Mutations in a nanobody against a ribonuclease P protein

The target is the ribonuclease P protein component from a Peptococcaceae bacterium: MGCFNILKKRRDFRKTYAGGKVVADGHLVIYYKANNLGISRFGFSVSKKVGCAVKRNKVRRILKEICRKNQEKFLNGRDYVIVSRPGIVGKSYQKVSEILLSNLRRLG

The starting binder is a nanobody, numbered sequentially along its chain: QVQLVESGGGSVQAGGSLRLSCAASGVTGYILDMGWFRQAPGKQREFVAAINLDVDFRYYADSVKGRFTITRDNAKNTMYLQMDSLKPEDTAVYYCNARILSRSGRPGNYWGQGTQVTVSS

Predicted structure:
């Protein structure tokens, strides 16, 4: 089981947003960019429109766990920023997993 | 059809200010982010500033941080770039950019035609 690497610095979020590619639907937006590190890193942002802090933290934890368990389905050597849109609210772990993994098929 | 129209470019002396506007029209889906890029003669186009609308996150290139301010009027689908303390190195064509989801959920990347900013010493 490989390490799961988190994108933490605001500068790295900026670089991923500004220069990255995007796949999206009504629930999630995935920004991603090549990094030259030989590993992939994952950042998570949850809109305040999703709800209160408890709801936002639950969504973040769900997305984080899905990414951790499915790392091999992502392109390697990329920084990813996954943004939750309000449409994600109220969906089960299984449904969020289906939504996220469906978007991965559109990575290029 | 999505159109991005820039305005507010022009010539100023170093230390001066300009305010750029970008109006988006024909948007039938959802704007993910809007921003500004610039290109000086003989150079690659470079990022200037943008706003991510889902998380209300505004970010700037290091070269303009503290001098430029990006804002947005949600009601008008219009973005603004206030450019203060302008330097000759800020001389470039400034392009508005937006990434927009269609109604079917496919992202598109849209550009304006550009507006010239010239800063004299």
């Amino acid at each position: 089981m490989g390490c799961f690497n988190i994108l933490k610095k605001r500068r790295d979020f900026r670089k991923t947003y500004a220069g990255g590619k995007v796949v999206a639907d009504g629930h999630l937006v995935i920004y991603y960019k090549a990094n030259n590190l030989g590993i992939s890193r994952f950042g998570f942002s949850v809109s305040k429109k999703v709800g209160c802090a408890v709801k936002r933290n639950k969504v973040r934890r769900i997305l984080k766990e899905i990414c951790r368990k499915n790392q091999e389905k992502f392109l390697n050597g990329r920084d990813y920023v996954i943004v939750s849109r309000p449409g994600i609210v109220g969906k089960s772990y299984q449904k969020v997993s289906e939504i996220l993994l469906s978007n991965l098929r559109r990575l290029g | 059809q999505v159109q991005l129209v820039e305005s507010g470019g022009g010539s100023v002396q170093a230390g001066g200010s300009l305010r750029l506007s970008c109006a988006a029209s024909g948007v039938t889906g959802y704007i993910l982010d809007m921003g500004w890029f610039r290109q000086a003669p003989g150079k690659q186009r470079e990022f200037v500033a943008a706003i991510n609308l889902d998380v209300d996150f505004r970010y700037y290139a290091d070269s303009v941080k503290g001098r430029f301010t990006i804002t947005r009027d949600n009601a008008k689908n219009t973005m603004y770039l206030q450019m203060d303390s302008l330097k000759p190195e800020d001389t470039a064509v400034y392009y508005c950019n937006a990434r927009i989801l269609s109604r079917s959920g496919r992202p598109g990347n849209y550009w304006g035609q550009g507006t010239q900013v010239t800063v004299s010493s």

All structures and binding effects here are computed, not measured, and may be mistaken.

Step 1. Binder Y30 in CDR1 rests against target R85, while R99 in CDR3 hydrogen-bonds to the backbone of target Y17 and G20 and touches Y31. Is the Y30S+R99K variant a poorer binder than the starting design? Result: No, it is predicted to be about equivalent, and the start remains the working design. S30 hydrogen-bonds to target R85, and K99 trades the arginine's contacts for packing on V22. The two effects could be small or could cancel.

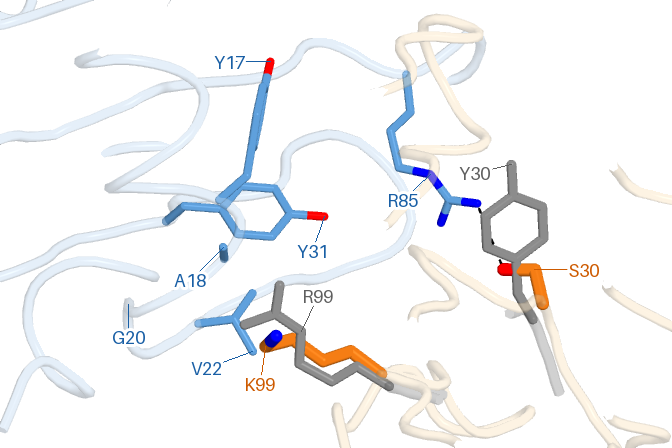
Y30S+R99K with target Y17, G20, V22, Y31 and R85, showing old side chains in gray, new ones in orange and target residues in blue. Only one of the repeated predictions is pictured each time, with dashes for its possible hydrogen bonds; the discussion ignores those that don't recur across predictions.

Step 2. Binder V55 in CDR2 lies against target S45 and S47. Is V55T harmful or helpful? Result: Neither, by prediction, so valine stays. Threonine only grazes target Y17, S45, V46, S47 and V83, but its similar size and branched shape may be enough here.

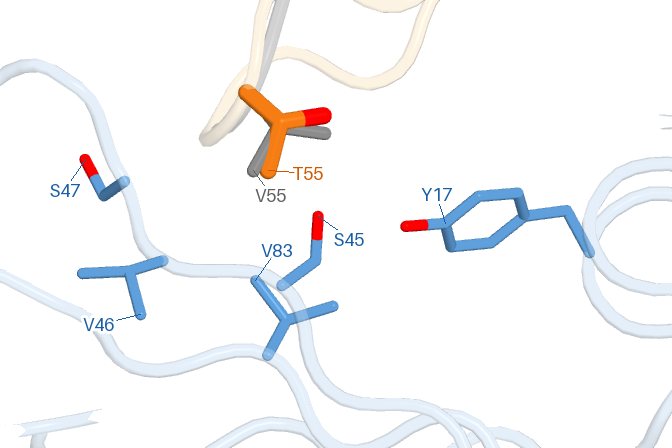
V55T with target Y17, S45, V46, S47 and V83.

Step 3. Binder Y59 in CDR2 lies on target helix residues R14, Y17 and A18, and P107 in CDR3 touches target V22. Does Y59H+P107V leave affinity intact? Result: Yes, predicted affinity is intact, and the pair is not adopted. H59 keeps target R14 and Y17 but loses A18, while V107 spreads over V22, V23 and A24. Histidine's ring may partly stand in for tyrosine's, though neither mutation is isolated.

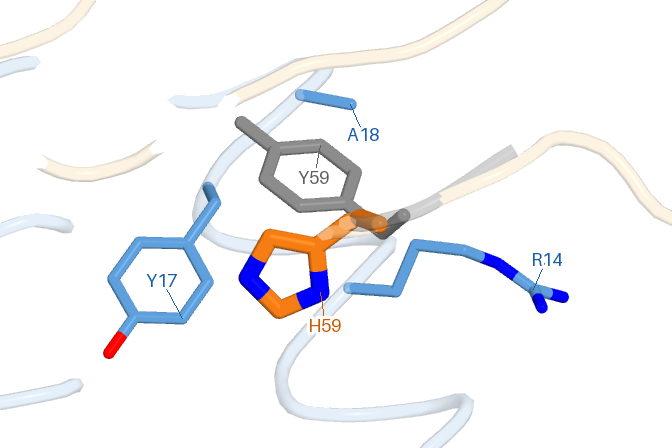
Y59H with target R14, Y17 and A18.

Step 4. Binder N52 in CDR2 hydrogen-bonds to target Y31. Does N52L rate as positive, negative or null for affinity? Result: Null, most likely, according to the prediction, so N52 stays. Leucine packs against target Y17 and Y31. Elsewhere, binder L32 gains target A24 and binder F57 loses target R10. Nonpolar contact with the two rings seems to make up for the hydrogen bond.

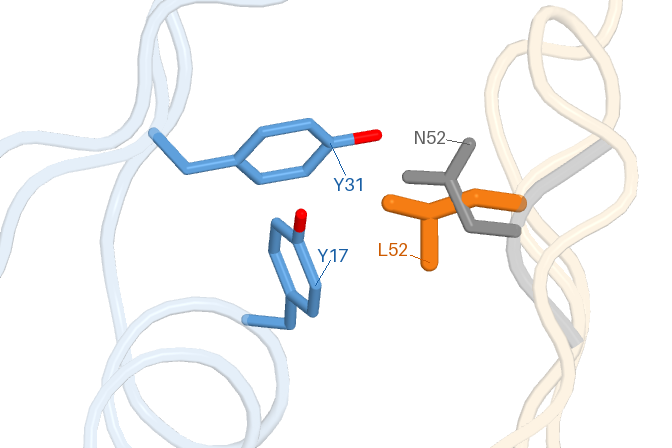
N52L with target Y17 and Y31.

Step 5. Binder D54 in CDR2 forms a salt bridge with target R85, packs against V83 and R85, and makes a backbone hydrogen bond to S47. Which direction does affinity move with D54Y? Result: Steeply downward in the prediction, and D54 is kept. Tyrosine touches target V29 and R85 and hydrogen-bonds to R85, but the salt bridge and the S47 and V83 contacts disappear. A bulky neutral ring is probably a poor substitute for a compact acid beside this arginine.

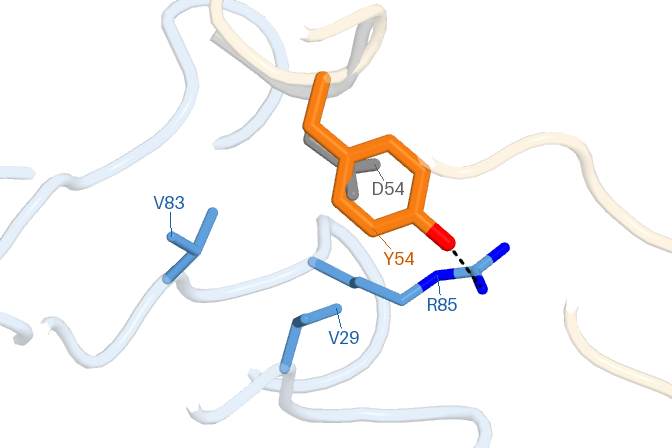
D54Y with target V29, V83 and R85.

Step 6. Binder Y59 still covers target R14, Y17 and A18. Does Y59E make the nanobody a weaker binder? Result: Yes, it is predicted to be much weaker, and the mutation is dropped. The variant has no reliable modelled placement, so its contacts cannot be read. Since histidine was tolerated in step 3, this patch may need a ring more than an acidic partner for target R14.

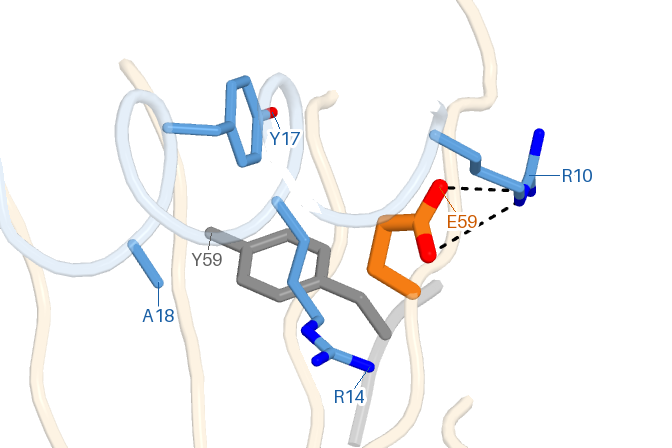
Y59E with target R10, R14, Y17 and A18.

Step 7. Binder Y30 leans on target R85. Is the variant with Y30S alone a poorer binder than the working design? Result: No, it is predicted to be a better binder and becomes the working design. Serine hydrogen-bonds to target R85, and binder P107 picks up target V23. A polar partner seems to suit this arginine better than a ring does. In hindsight, R99K probably cancelled this gain in step 1.

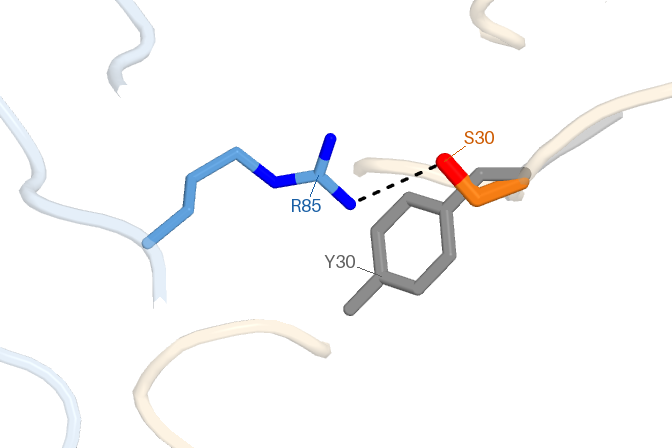
Y30S with target R85.

Step 8. In the working design, binder L32 in CDR1 touches target V29, and F57 in CDR2 touches target R10. Is L32F+F57Y harmful or helpful? Result: Harmful, in the computed comparison, and both are discarded. F32 reaches target V22, V29 and Y31, while Y57 hydrogen-bonds to R10 and packs on R10 and Y17. These richer contacts do not explain the loss, and neither mutation can be blamed alone.

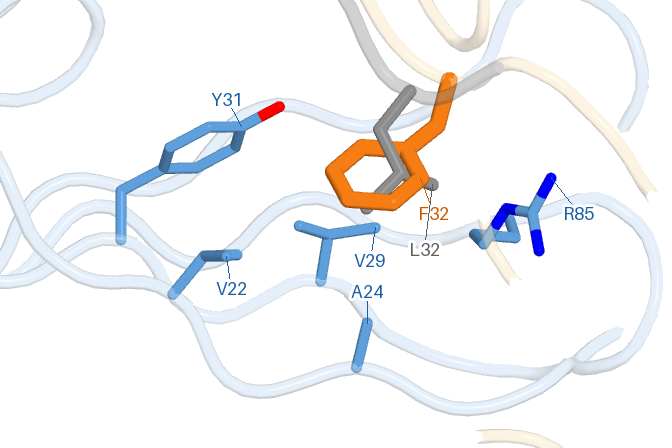
L32F with target V22, A24, V29, Y31 and R85.

Step 9. Binder N52 retains its hydrogen bond to target Y31. Does N52D leave affinity intact? Result: No, predicted affinity drops sharply, so N52 stays. No dependable binding arrangement emerges. Leucine gave up the same hydrogen bond without harm, so the likelier problem is a negative charge placed by the target's tyrosines and close to the binder's own D54.

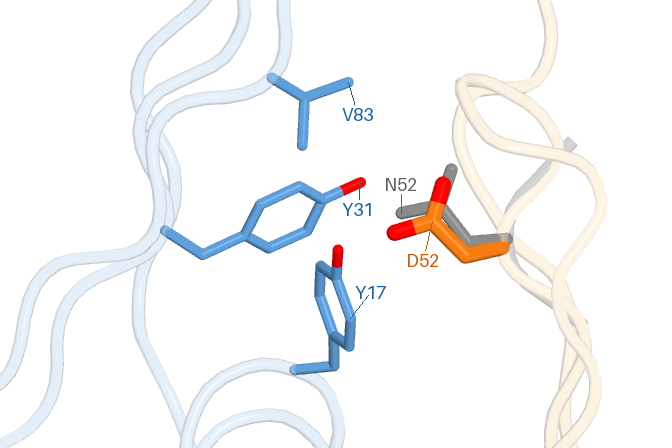
N52D, overlaid on the working design's pose, with target Y17, Y31 and V83.

Step 10. Binder R58 in CDR2 has no consistent contact with the target. Does R58T rate as positive, negative or null for affinity? Result: Null is the prediction, and R58 remains. T58 makes a backbone hydrogen bond to target R10, which needs no particular side chain and brings no evident gain.

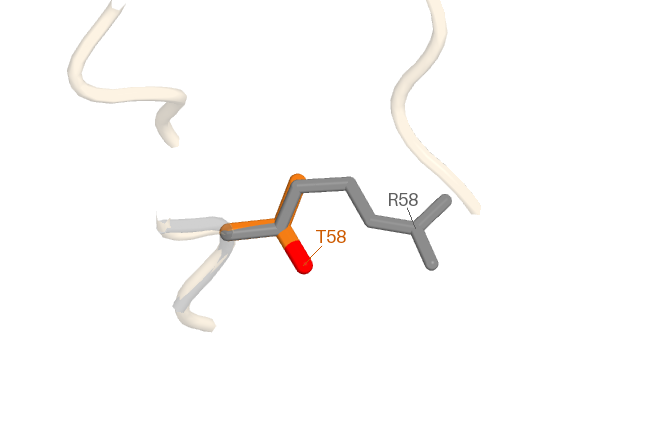
R58T, with no target residue near enough to be drawn.

Step 11. Binder R99 hydrogen-bonds to the backbone of target Y17 and G20 and lies against Y31. Which direction does affinity move with R99N? Result: Predicted affinity falls a long way, and R99 is retained. Asparagine touches only target V22. Binder D33 and F37 gain packing on target Y31 and A18 respectively, but binder D62 loses its salt bridge to target R14, and binder P107 loses target V23. Lysine appeared less costly, suggesting that length, positive charge or both matter here.

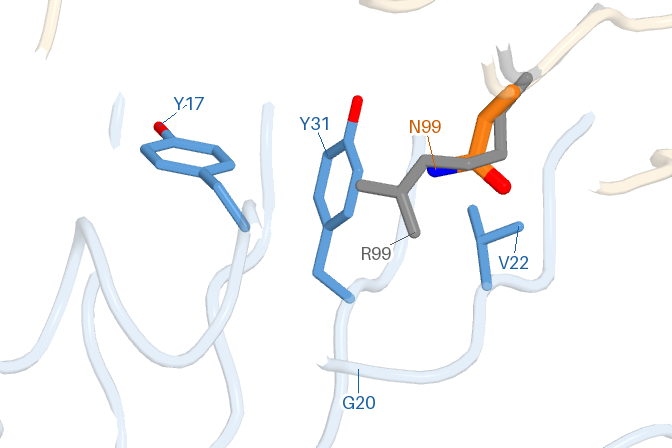
R99N with target Y17, G20, V22 and Y31.

Step 12. Binder G105 in CDR3 only brushes target A24 and R106. Does G105N make the nanobody a weaker binder? Result: No, it is predicted to be stronger, and N105 joins S30 in the working design. Asparagine packs against target D25 and makes a backbone hydrogen bond to target R106. Binder V55 gains target V46, while binder P107 loses target V23. A modest polar side chain plausibly fills space that glycine left empty between charged residues.

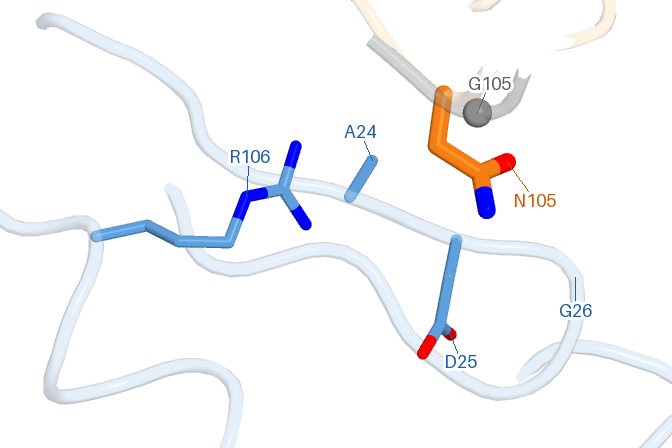
G105N with target A24, D25, G26 and R106.

Step 13. In the updated working design, binder R58 makes a backbone hydrogen bond to target R10. Is the R58T variant a poorer binder in this setting? Result: No, the two are predicted to be equivalent, and R58 stays. Threonine keeps the same bond, consistent with the side chain contributing little.

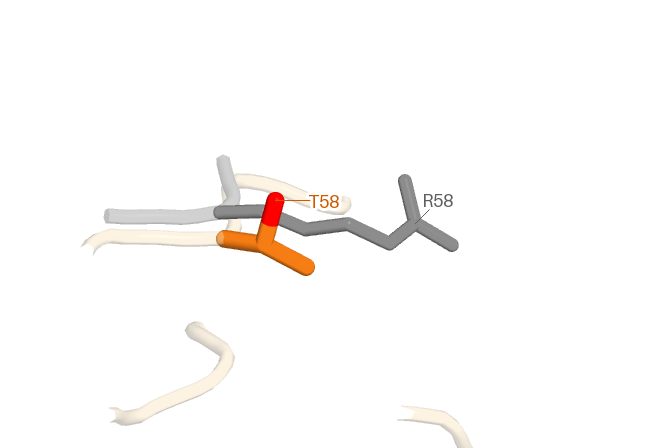
R58T, with no target residue within drawing range.

Step 14. Binder D33 in CDR1 hydrogen-bonds to target Y31. Is D33S harmful or helpful? Result: Neither, as far as the prediction shows, so D33 remains. Serine makes no lasting target contact. Binder V55 also loses target V46, R99 loses its packing on target Y31, and N105 loses its bond to target R106. The contacts do not explain why these losses cost so little.

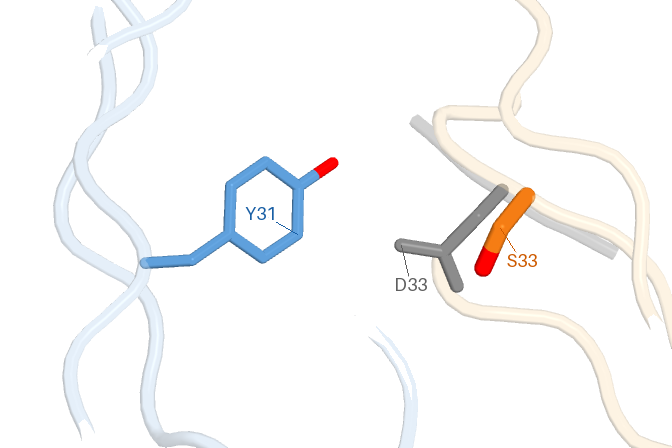
D33S with target Y31.

Step 15. Binder D33, still bonded to target Y31, now loses its side chain altogether. Does D33G leave affinity intact? Result: Yes, predicted affinity holds, and the working design is unchanged. Glycine has no regular target contact, and binder V55 loses target V46. Binder R99 gives up target Y17 and Y31 but keeps G20 and gains V22. With serine also tolerated, the D33 hydrogen bond looks dispensable.

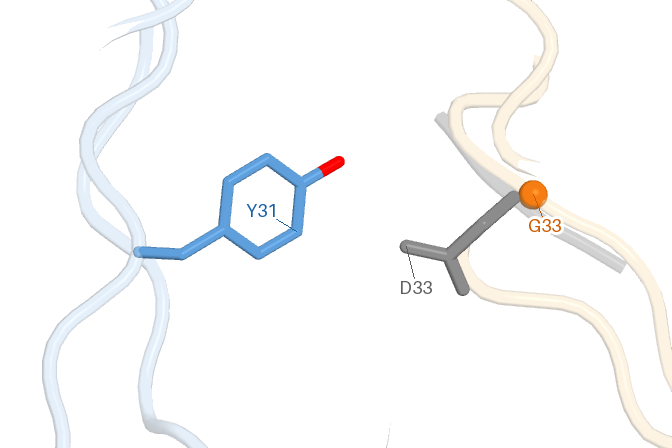
D33G with target Y31.

Step 16. Binder V55 now sits against target S45 and V46. Does V55H rate as positive, negative or null for affinity? Result: Negative, by prediction, so V55 is kept. Histidine touches target S45 and V83, and binder F57 loses target Y17. The ring may fit poorly where valine and threonine sit comfortably, disturbing a neighbor.

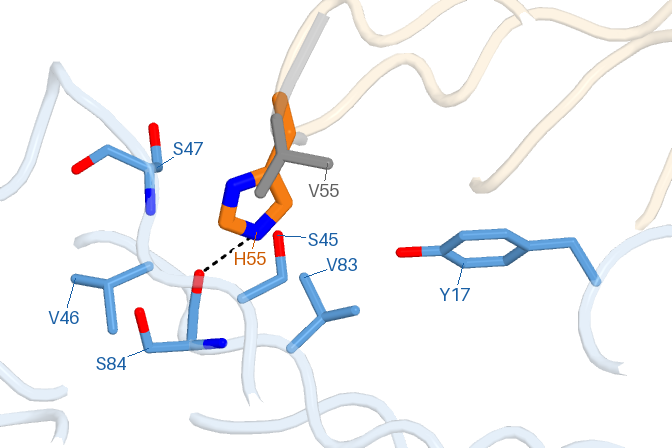
V55H with target Y17, S45, V46, S47, V83 and S84.

Step 17. The starting point is again binder V55 on target S45 and V46. Which direction does affinity move with V55I? Result: Nowhere; the predicted affinity stays put, and valine remains. Isoleucine packs on target S45 and S47, while binder R58 loses its backbone bond to target R10. Valine, threonine and isoleucine all branch at the beta carbon, a shape this site appears to accept.

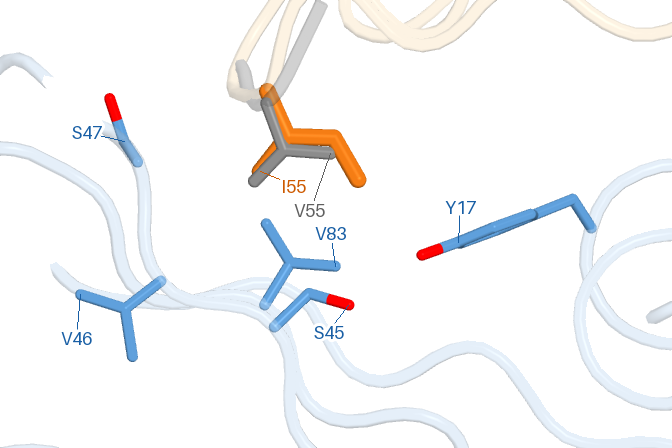
V55I with target Y17, S45, V46, S47 and V83.

Step 18. Binder R99 engages target Y17, G20 and Y31, while N105 touches target D25 and bonds to target R106. Does R99S+N105Y make the nanobody a weaker binder? Result: Yes, far weaker in the prediction, and both are rejected. S99 makes no sustained contact. Y105 lies on target A24, D25 and G26 without the R106 bond, and binder L101 loses target D25. Step 11 makes the shortening of R99 a likely contributor, but N105Y is not tested separately.

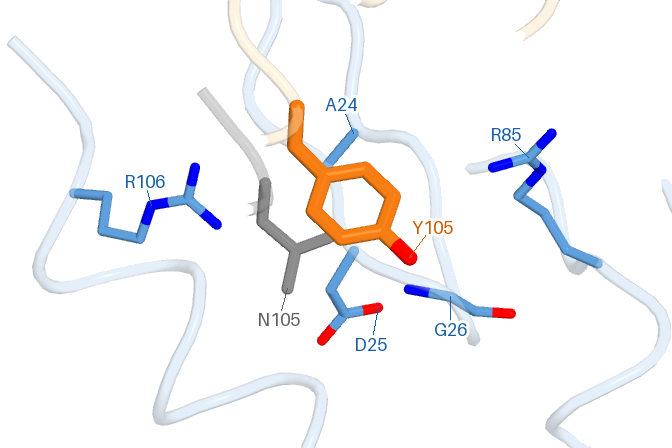
N105Y with target A24, D25, G26, R85 and R106.

Step 19. Binder S30 hydrogen-bonds to target R85, and P107 rests on target V22. Is the S30E+P107V variant a poorer binder than the working design? Result: No, it is predicted to be better, and both mutations are carried forward. E30 forms a salt bridge with target R85, V107 keeps the V22 contact, and binder V55 loses target V46. The new charge pair is a plausible source of the gain, though neither mutation is isolated.

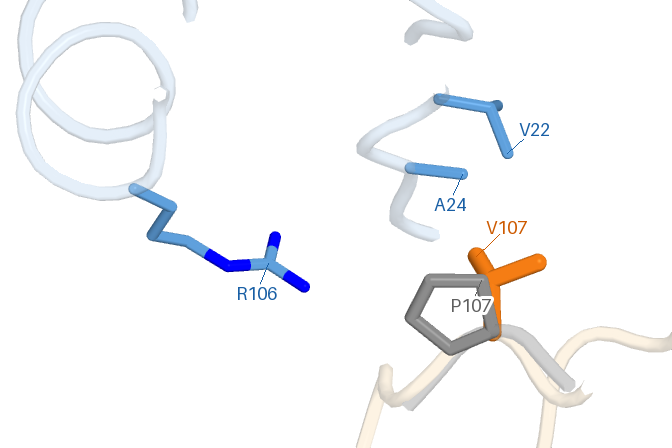
P107V with target V22, A24 and R106.

The best design overall carries Y30E+G105N+P107V, has a confidently modelled interface, and is predicted to bind far better than the start: QVQLVESGGGSVQAGGSLRLSCAASGVTGEILDMGWFRQAPGKQREFVAAINLDVDFRYYADSVKGRFTITRDNAKNTMYLQMDSLKPEDTAVYYCNARILSRSNRVGNYWGQGTQVTVSS

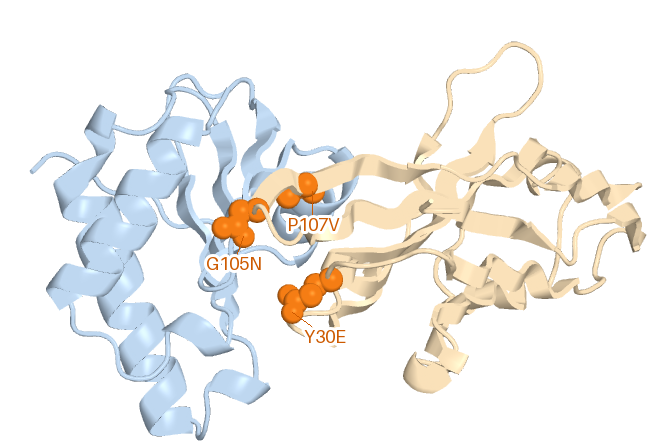
The whole final complex, with the target in pale blue, the binder in pale orange and the side chains that differ from the start as orange spheres.

The predictions favor a binder that meets target R85 with a compact acid at position 54 and a polar or acidic side chain at 30. They favor a ring at 59 over target R14, Y17 and A18, and a long, positive residue at 99, preferably arginine, reaching the backbone around target G20. Position 52 suits an uncharged residue beside target Y31, position 55 a beta-branched one against target S45, and position 105 an asparagine by target D25 and R106.

Around this core, binder L32, L101 and V107 cover target V29, A24 and V22 respectively. Binder F57 lies on target R10 and Y17, while framework F47, Y60 and D62 all engage target R14, although their individual worth is untested. Positions 33 and 58 tolerate the substitutions tried.

The predictions disfavor acids at 52 or 59, tyrosine at 54, histidine at 55, short side chains at 99, and the pair L32F+F57Y. Although this face of the target is rich in arginine, negative charge appears to help only where it can pair with one without displacing needed packing.